The target is a GIY-YIG domain-containing protein from a bacterium of the candidate phyla, and the sequence used may be just one domain of it.

Target sequence: MPSSELSVVFGYVYPLHSLANGSLYVGFTHNLKKRIAEHNKGLNRATQAYLPWELIYYEAHRNEVDARRREKYLKTTPGGRALKNMLREQFVDSHDLNHRKSTTGYA

The binder is a nanobody, starting from this sequence: QVQLQESGGGLVQAGGSLRLSCAASGSSLRIFQVDWDRQAPGKQRELVATITRLGIIYYADSVKGRFTISRDNAKNTVYLQMNSLKPEDTAVYYCNAFIRSGGGPIRAYWGQGTQVTVSS

The two are predicted to dock like this:
Amino acid sequence: MPSSELSVVFGYVYPLHSLANGSLYVGFTHNLKKRIAEHNKGLNRATQAYLPWELIYYEAHRNEVDARRREKYLKTTPGGRALKNMLREQFVDSHDLNHRKSTTGYA
Amino acid sequence: QVQLQESGGGLVQAGGSLRLSCAASGSSLRIFQVDWDRQAPGKQRELVATITRLGIIYYADSVKGRFTISRDNAKNTVYLQMNSLKPEDTAVYYCNAFIRSGGGPIRAYWGQGTQVTVSS
Repeated sequence: MPSSELSVVFGYVYPLHSLANGSLYVGFTHNLKKRIAEHNKGLNRATQAYLPWELIYYEAHRNEVDARRREKYLKTTPGGRALKNMLREQFVDSHDLNHRKSTTGYA
Repeated sequence: QVQLQESGGGLVQAGGSLRLSCAASGSSLRIFQVDWDRQAPGKQRELVATITRLGIIYYADSVKGRFTISRDNAKNTVYLQMNSLKPEDTAVYYCNAFIRSGGGPIRAYWGQGTQVTVSS
């Protein structure tokens, strides 16, 4: 019987980028691959309107309090701007895939 | 028009294998994500596996280690290799995908489903 209590458990802070309208969503999870799939099934009210979403970046944190503080910062306007500056080339690539945007992002 | 076609279902004994295919047809297709779902009679539809444009793969815990999702972009086809099949895997399997056709917007499409029956 495997014991998962002996494993290091990381928390992930992750931005998603909408391929429909270019908006950002920032979330937290212990299971990144599952959470991405759930977003694109339309199971999250915050993301269901602008499917599909693409994972562009994540941070793995050993300490959940540090992760939650990071998530909170990235959800602010300065945090979102910092993220876009950090991932400048990624946003150029995603824009090329996202020719026809419907309308507004998160604001 | 974009259509998804599942194939490869059938009757198989427990411990056996099947390979499902999900082929997308249409003009100038770009596939962004493909999901395999399944639904057994009287049960809720459940997500089985996902593959994204960037190669991120998810498996439900009930199939992890037994099922493998893969894709062939030249054929616009996604596969689900199902090994070590159990009677609990009996269900209709559906593919669904986000696809862009030509220069249009990305849209969701669903296939008709293919029956998988695993006998003990």

The target's site comprises helical residues Lys33, Lys34, Ile36, Ala37, Asn40 and Lys41, strand residues Glu54 and Leu55, and loop residues Leu19, Leu51 and Pro52. Numbering runs sequentially along each chain, not by an antibody scheme. Every structure and binding outcome here is computed, not measured. Each trial mutates the incumbent, the best nanobody so far, and is compared with it.

Problem. Suppose L29I in CDR1 and L54Y in CDR2 are present. Does the nanobody become a poorer binder?

Solution. Yes, it is predicted to be far poorer. In the incumbent, binder Leu29 has no stable contact with the target, while binder Leu54 rests against target Glu54. The variant cannot be placed reliably, so neither mutation can be singled out. The starting design stays.

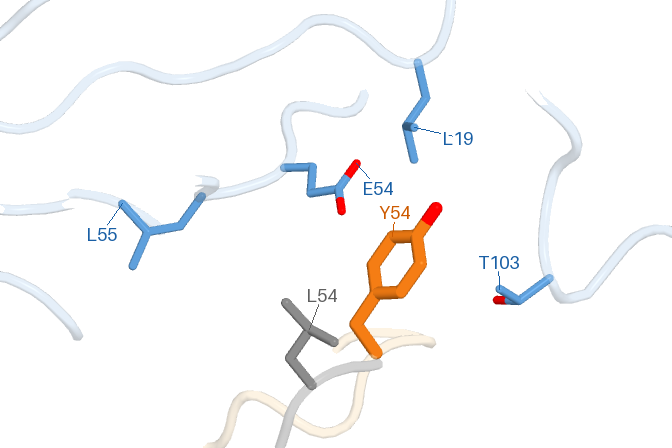
L54Y near target Leu19, Glu54 and Leu55, with the old side chain in gray, the new in orange and target residues in blue. Here and below, any dashes link polar atoms that lie close in one sampled model; the text follows the consensus of the predictions, so the two can differ.

Problem. With F32Y in CDR1 and T50S in CDR2, does the binder hold the target more firmly?

Solution. Yes, more firmly in the model. Binder Tyr32 lies against target Leu19 as phenylalanine did, while the smaller Ser50 only grazes target Ala37, where threonine packed. The pose moves, and binder Leu54 leaves target Glu54. These contacts do not explain the gain, but both mutations enter the new incumbent.

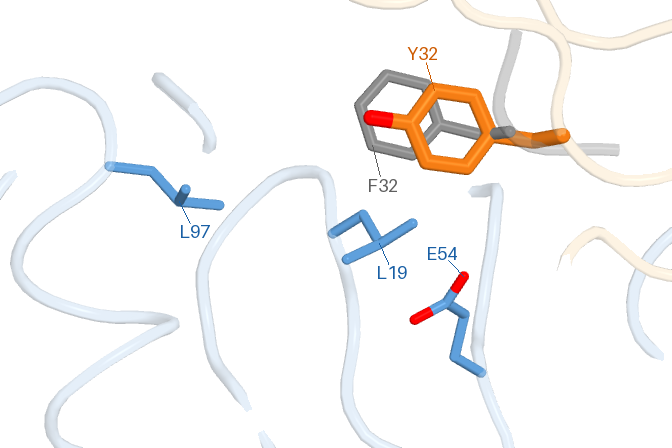
F32Y with target Leu19, Glu54 and Leu97.

Problem. How do Y32I and the CDR3 mutation F98T change engagement with the target?

Solution. They greatly weaken predicted engagement. The binder's Tyr32 covers target Leu19, and its Phe98 lies against target Asn40, Leu51 and Pro52. With both rings replaced, no dependable pose emerges. Shorter, branched side chains probably cover this largely nonpolar patch poorly.

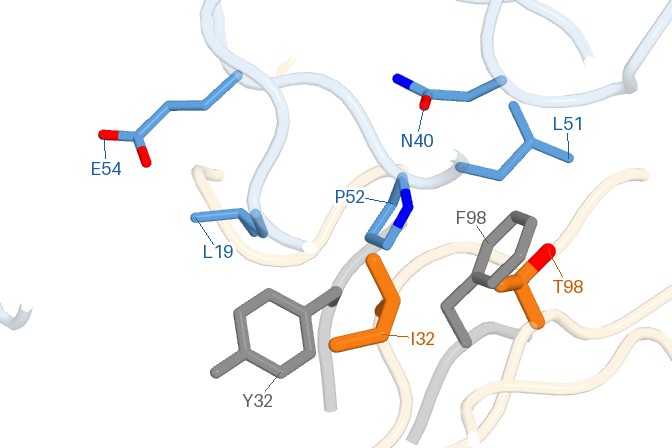
F98T and Y32I with target Leu19, Asn40, Leu51 and Pro52.

Problem. Do L29I, S50Y and L54Y together improve affinity?

Solution. No, predicted affinity drops sharply. In the incumbent, binder Leu29 makes no lasting contact, and binder Ser50 and Leu54 merely brush target Ala37 and Leu55, respectively. The variant's placement is uncertain. It repeats both mutations of the first trial, so the result says little about Tyr50 itself.

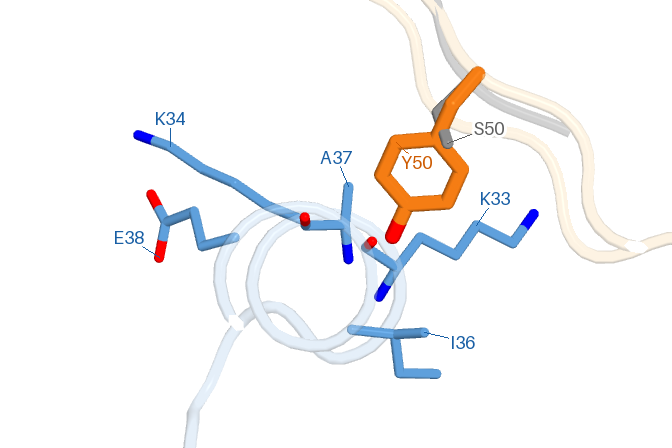
S50Y laid onto the earlier design's pose, with target Lys33, Ile36 and Ala37.

Problem. Make a call on N96W with R100F, both in CDR3: keep, cut or indifferent?

Solution. Cut; modelled binding is far worse. Binder Asn96 hydrogen-bonds to target Lys41, whereas binder Arg100 has no settled partner. No trustworthy pose remains. Bulky tryptophan lacks the amide oxygen that can accept a lysine's hydrogen bond, which may contribute.

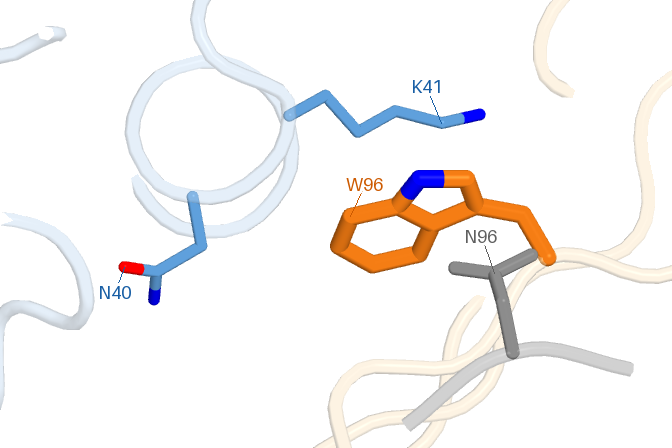
N96W with target Asn40 and Lys41.

Problem. Suppose Y32F and R100E are present. Is this a poorer binder?

Solution. Yes, much poorer by prediction. The binder's Phe32 still meets target Leu19, and its Glu100 forms a salt bridge with the target's own Arg100, where the old arginine had no regular contact. The pose also moves. The contacts leave the loss unexplained, and show that a new salt bridge need not make a better design.

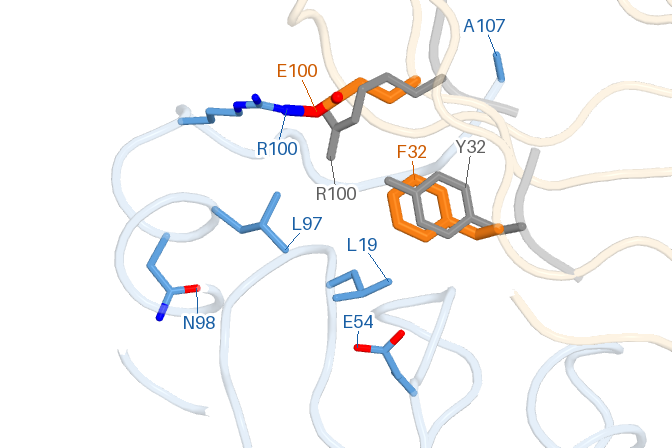
Y32F and R100E with target Leu19 and Arg100.

Problem. Given L54I and F98Q, does the binder grip more firmly?

Solution. No, its computed grip is far looser, with no reliable pose. Binder Leu54 only skims target Leu55, so suspicion falls more on the loss of binder Phe98. Polar glutamine seems a poor substitute for a ring against target Leu51 and Pro52.

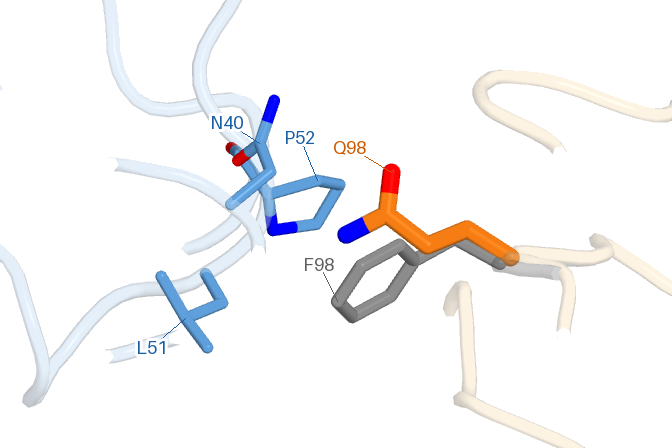
F98Q laid onto the earlier design's pose, with target Asn40, Leu51 and Pro52.

Problem. What do I56F in CDR2 and F98E do to engagement?

Solution. Predicted engagement is much weaker, and the variant's position is unresolved. Binder Ile56 nestles against target Ile36 and Leu55, where a ring may be awkward. Glutamate at binder position 98 would also put a charge against target Leu51 and Pro52. Either could be costly.

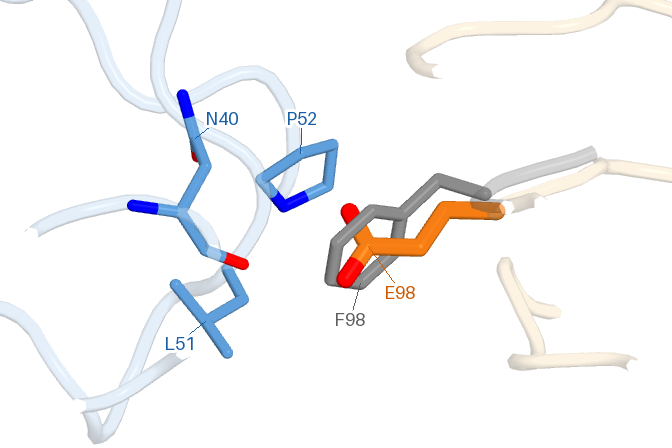
F98E with target Asn40, Leu51 and Pro52.

Problem. Does affinity improve with S50Y, I56L and the CDR3 mutation A108L?

Solution. Yes, predicted affinity improves. Where serine hardly reached target Ala37, binder Tyr50 packs against target Ile36 and Ala37 and hydrogen-bonds to the backbone of target Lys33. At binder position 56, leucine leans on that lysine instead of target Ile36 and Leu55. Binder position 108 has no consistent contact before or after.

The pose adjusts: binder Ile57 gains a backbone hydrogen bond to target Lys33, and binder Leu54 returns to target Glu54. Packing is lost between binder Gln33 and target Asn40, and from binder Asp35 and Leu47 to target Lys41. A closer fit of CDR2 to the helix plausibly outweighs those losses, though no mutation is isolated. All three are carried forward.

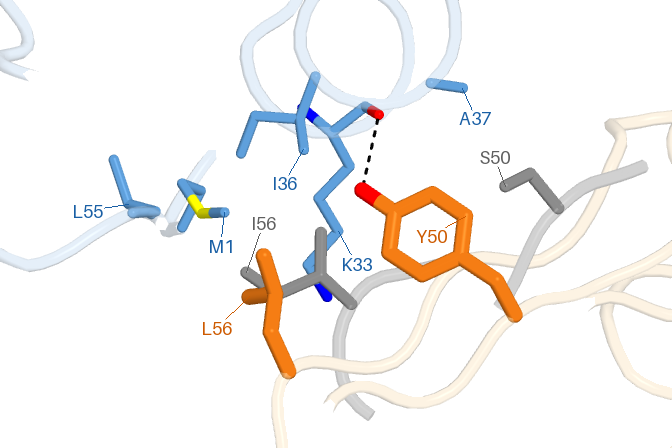
I56L and S50Y with target Lys33, Ile36, Ala37 and Leu55.

Problem. What is the call on R53S with L54Y, both in CDR2: keep, cut or indifferent?

Solution. Keep; computed binding improves, making this the incumbent. Serine gives up binder Arg53's salt bridge to target Glu54 and finds no stable replacement. Binder Tyr54, however, retains leucine's packing on that glutamate, extends it to target Leu55 and hydrogen-bonds to Leu55's backbone. Broader coverage of the strand may repay the lost bridge. Both earlier trials with L54Y also carried L29I and kept Arg53, so context appears to matter.

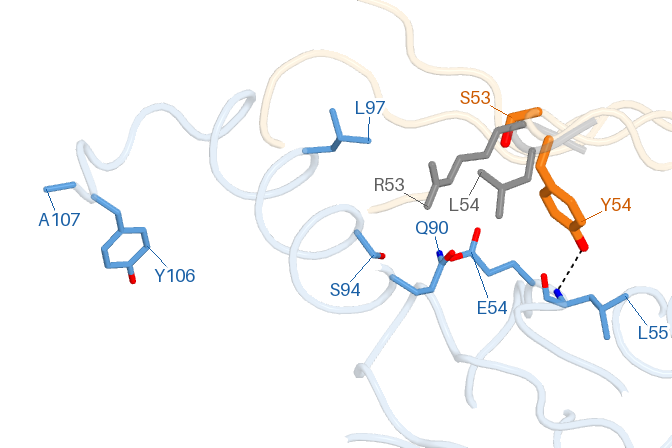
L54Y and R53S with target Glu54 and Leu55.

Problem. Suppose D35T in CDR1 comes with Y50Q and L56K. Does the binder become poorer?

Solution. Yes, far poorer in the model, which finds no convincing pose. Neutral threonine cannot preserve binder Asp35's salt bridge to target Lys41. Glutamine removes binder Tyr50's ring from target Lys33 and Ala37, and binder Lys56 would bring a like charge beside Lys33. Each is a plausible liability.

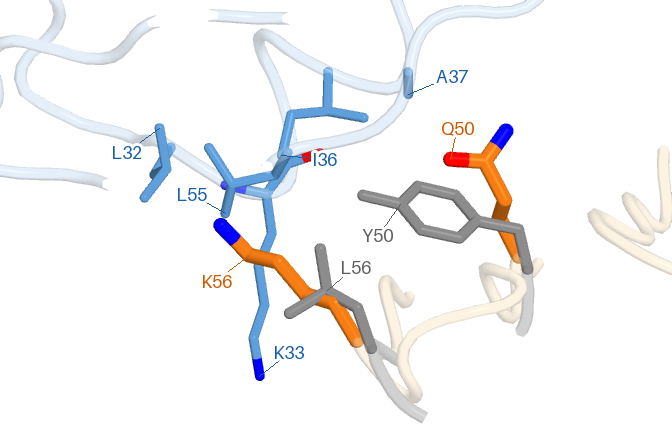
L56K and Y50Q laid onto the earlier design's pose, with target Lys33, Ile36 and Ala37.

Problem. With Y50D, N96Q and R100E, is the target held more firmly?

Solution. No, far less firmly by prediction, and the pose is uncertain. Aspartate probably cannot match binder Tyr50's reach along the helix, and glutamine lengthens binder Asn96, perhaps misplacing its hydrogen bond to target Lys41. Binder Arg100 only brushes target Leu19, so the effect of replacing it is harder to read.

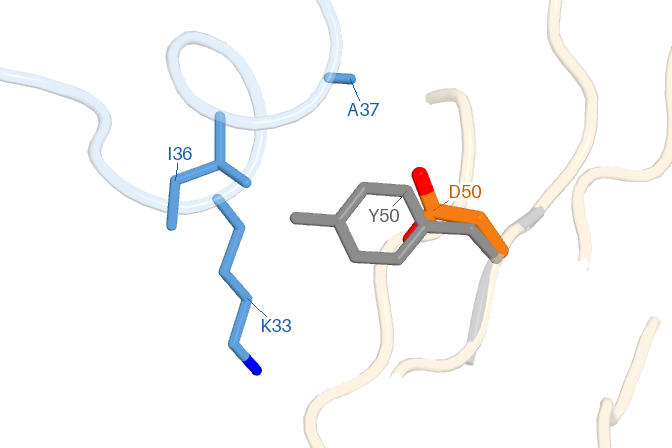
Y50D laid onto the earlier design's pose, with target Lys33, Ile36 and Ala37.

Problem. How does Y32I with Y50R alter engagement?

Solution. Modelled engagement falls steeply, leaving no credible pose. The binder loses the Tyr32 ring on target Leu19 and the Tyr50 ring on target Lys33 and Ala37. Arginine is long, but its positive charge likely suits this lysine-rich helix poorly.

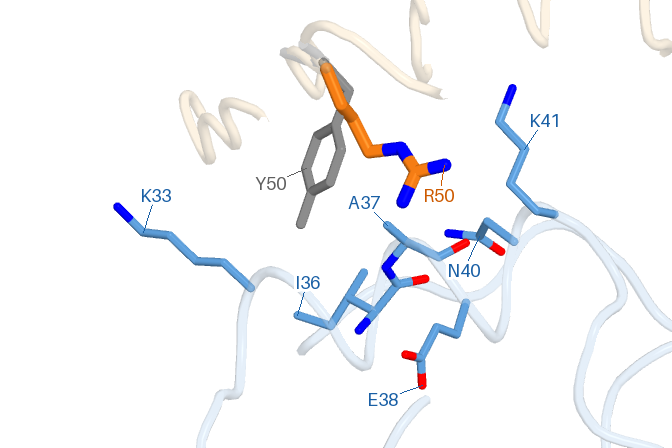
Y50R laid onto the earlier design's pose, with target Lys33, Ala37 and Lys41.

Problem. Do R100H and I106W, both in CDR3, raise affinity?

Solution. No, expected affinity is much lower. Binder His100 loses arginine's faint touch on target Leu19, while binder Trp106 meets target Leu19 and Pro52 as isoleucine did. In the altered pose, binder Tyr32 gains packing on target Pro52 and Trp53 and a hydrogen bond to Trp53's backbone, but binder Tyr54 loses its packing on target Glu54 and Leu55. The larger ring may lever CDR2 away from the strand.

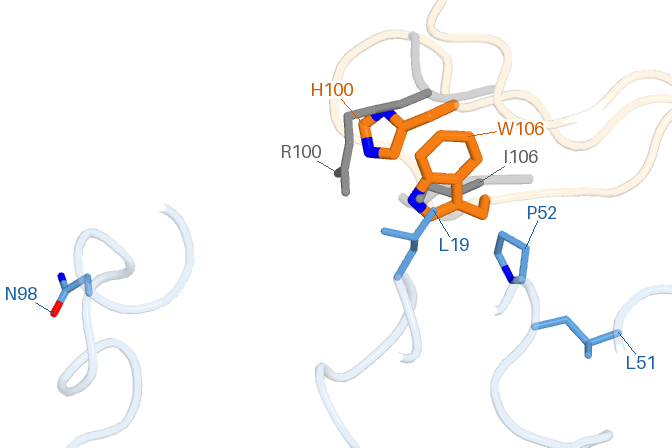
I106W and R100H with target Leu19, Leu51 and Pro52.

Problem. Keep, cut or indifferent: N96F with I106P?

Solution. Cut; predicted binding worsens greatly. Binder Phe96 only grazes target Asn40 and Lys41, without asparagine's hydrogen bond to the lysine. Binder Pro106 keeps isoleucine's contact with target Pro52 but loses target Leu19. The polar and nonpolar losses may both count.

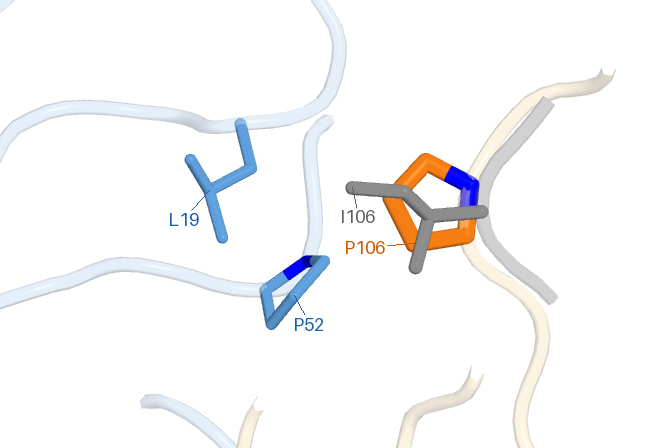
I106P with target Leu19 and Pro52.

Problem. Suppose CDR1 carries Y32E and D35N. Is the result a poorer binder?

Solution. Yes, the prediction is much poorer, with no secure placement. Glutamate replaces binder Tyr32's ring with a charge beside nonpolar target Leu19. Asparagine keeps roughly the shape of binder Asp35 but lacks the charge for its salt bridge to target Lys41. Both look like chemical mismatches.

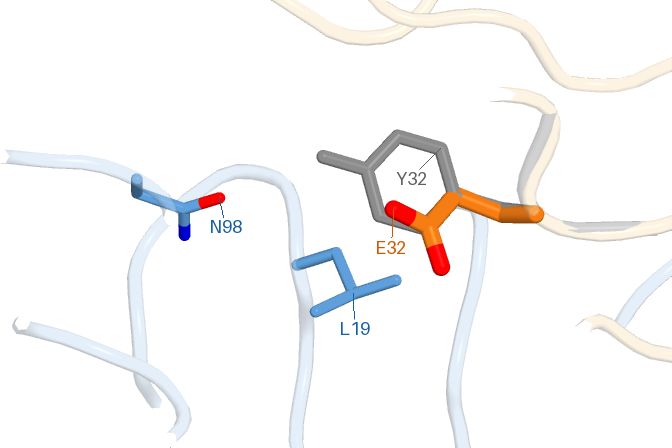
Y32E laid onto the earlier design's pose, with target Leu19 and Asn98.

Problem. Do F98I and I106L give a firmer hold?

Solution. No, the computed hold is far weaker, and no pose is dependable. Binder Phe98 covers target Leu51 and Pro52, and binder Ile106 covers target Leu19 and Pro52. Both replacements remain hydrophobic, which suggests that shape matters here too.

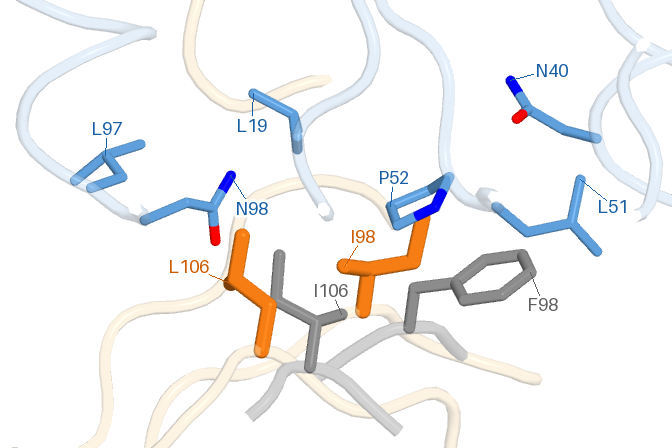
F98I and I106L with target Leu19, Leu51 and Pro52.

Problem. How do Y32R and Y50V affect engagement?

Solution. They weaken predicted engagement severely, and the pose is unresolved. Arginine at binder position 32 offers target Leu19 a charged group in place of a ring. Valine probably lacks binder Tyr50's reach, and has no hydroxyl to offer the backbone of target Lys33.

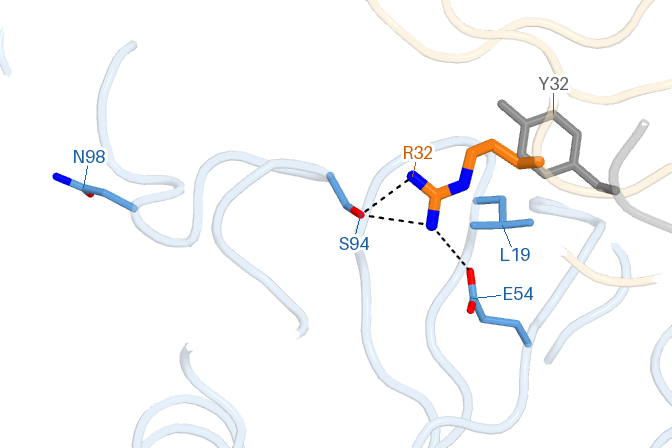
Y32R with target Leu19 and Glu54.

Problem. Does Y50V with L56D improve affinity?

Solution. No, modelled affinity drops a long way, without a reliable pose. Binder Tyr50 and Leu56 both lie against target Lys33. Aspartate might attract that lysine, but the two shorter side chains probably sacrifice packing along its hydrocarbon stem.

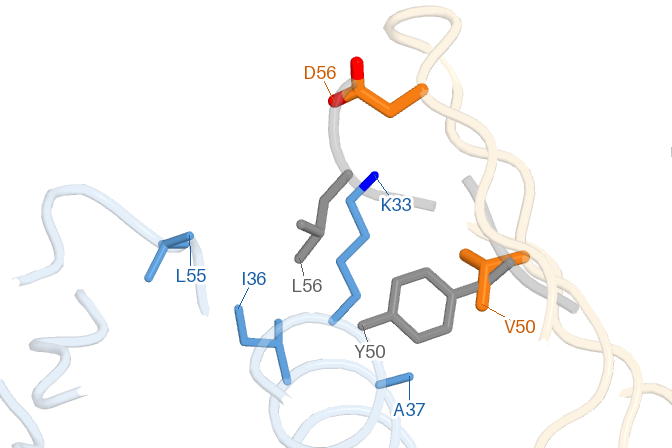
Y50V and L56D with target Lys33, Ile36, Ala37 and Leu55.

The best design is the incumbent from the tenth trial, carrying F32Y, T50Y, R53S, L54Y, I56L and A108L. It is predicted to bind far better than the start, and its modelled interface is confident.

Final sequence: QVQLQESGGGLVQAGGSLRLSCAASGSSLRIYQVDWDRQAPGKQRELVAYITSYGLIYYADSVKGRFTISRDNAKNTVYLQMNSLKPEDTAVYYCNAFIRSGGGPIRLYWGQGTQVTVSS

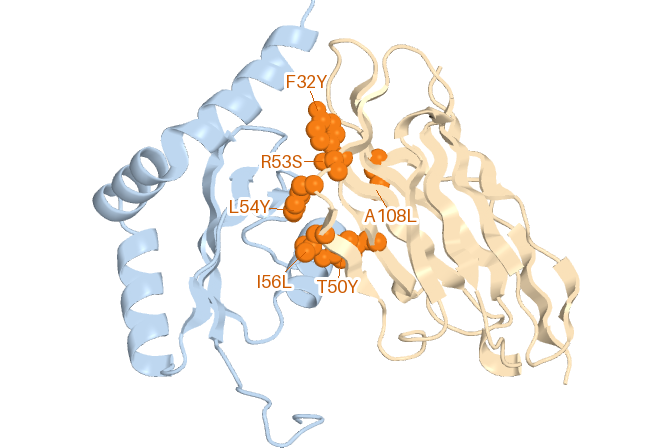
The whole final complex, with the target in pale blue, the binder in pale orange and side chains that differ from the start as orange spheres.

What does this target want? Since mutations always come in groups, single-position preferences are inferences. Along the target's helix, the predictions favor binder Tyr50 and Leu56 against Lys33, supported by Tyr58 and the backbone of Ile57. On the target's strand, they favor binder Tyr54 across Glu54 and Leu55. Both Tyr50 and Tyr54 combine packing with a hydrogen bond to the target's backbone.

The target's Lys41 is best served by the binder's acidic Asp35 and framework Asp37 and its small, polar Asn96, while binder Gln33 hydrogen-bonds to target Asn40. For the target's nonpolar Leu19, Leu51 and Pro52, the predictions favor an aromatic ring at binder position 32, phenylalanine at 98 and isoleucine at 106. They disfavor variants that put charges at these packing positions, remove their rings, neutralize Asp35, enlarge Asn96 or gain contacts elsewhere while pulling Tyr54 off the strand.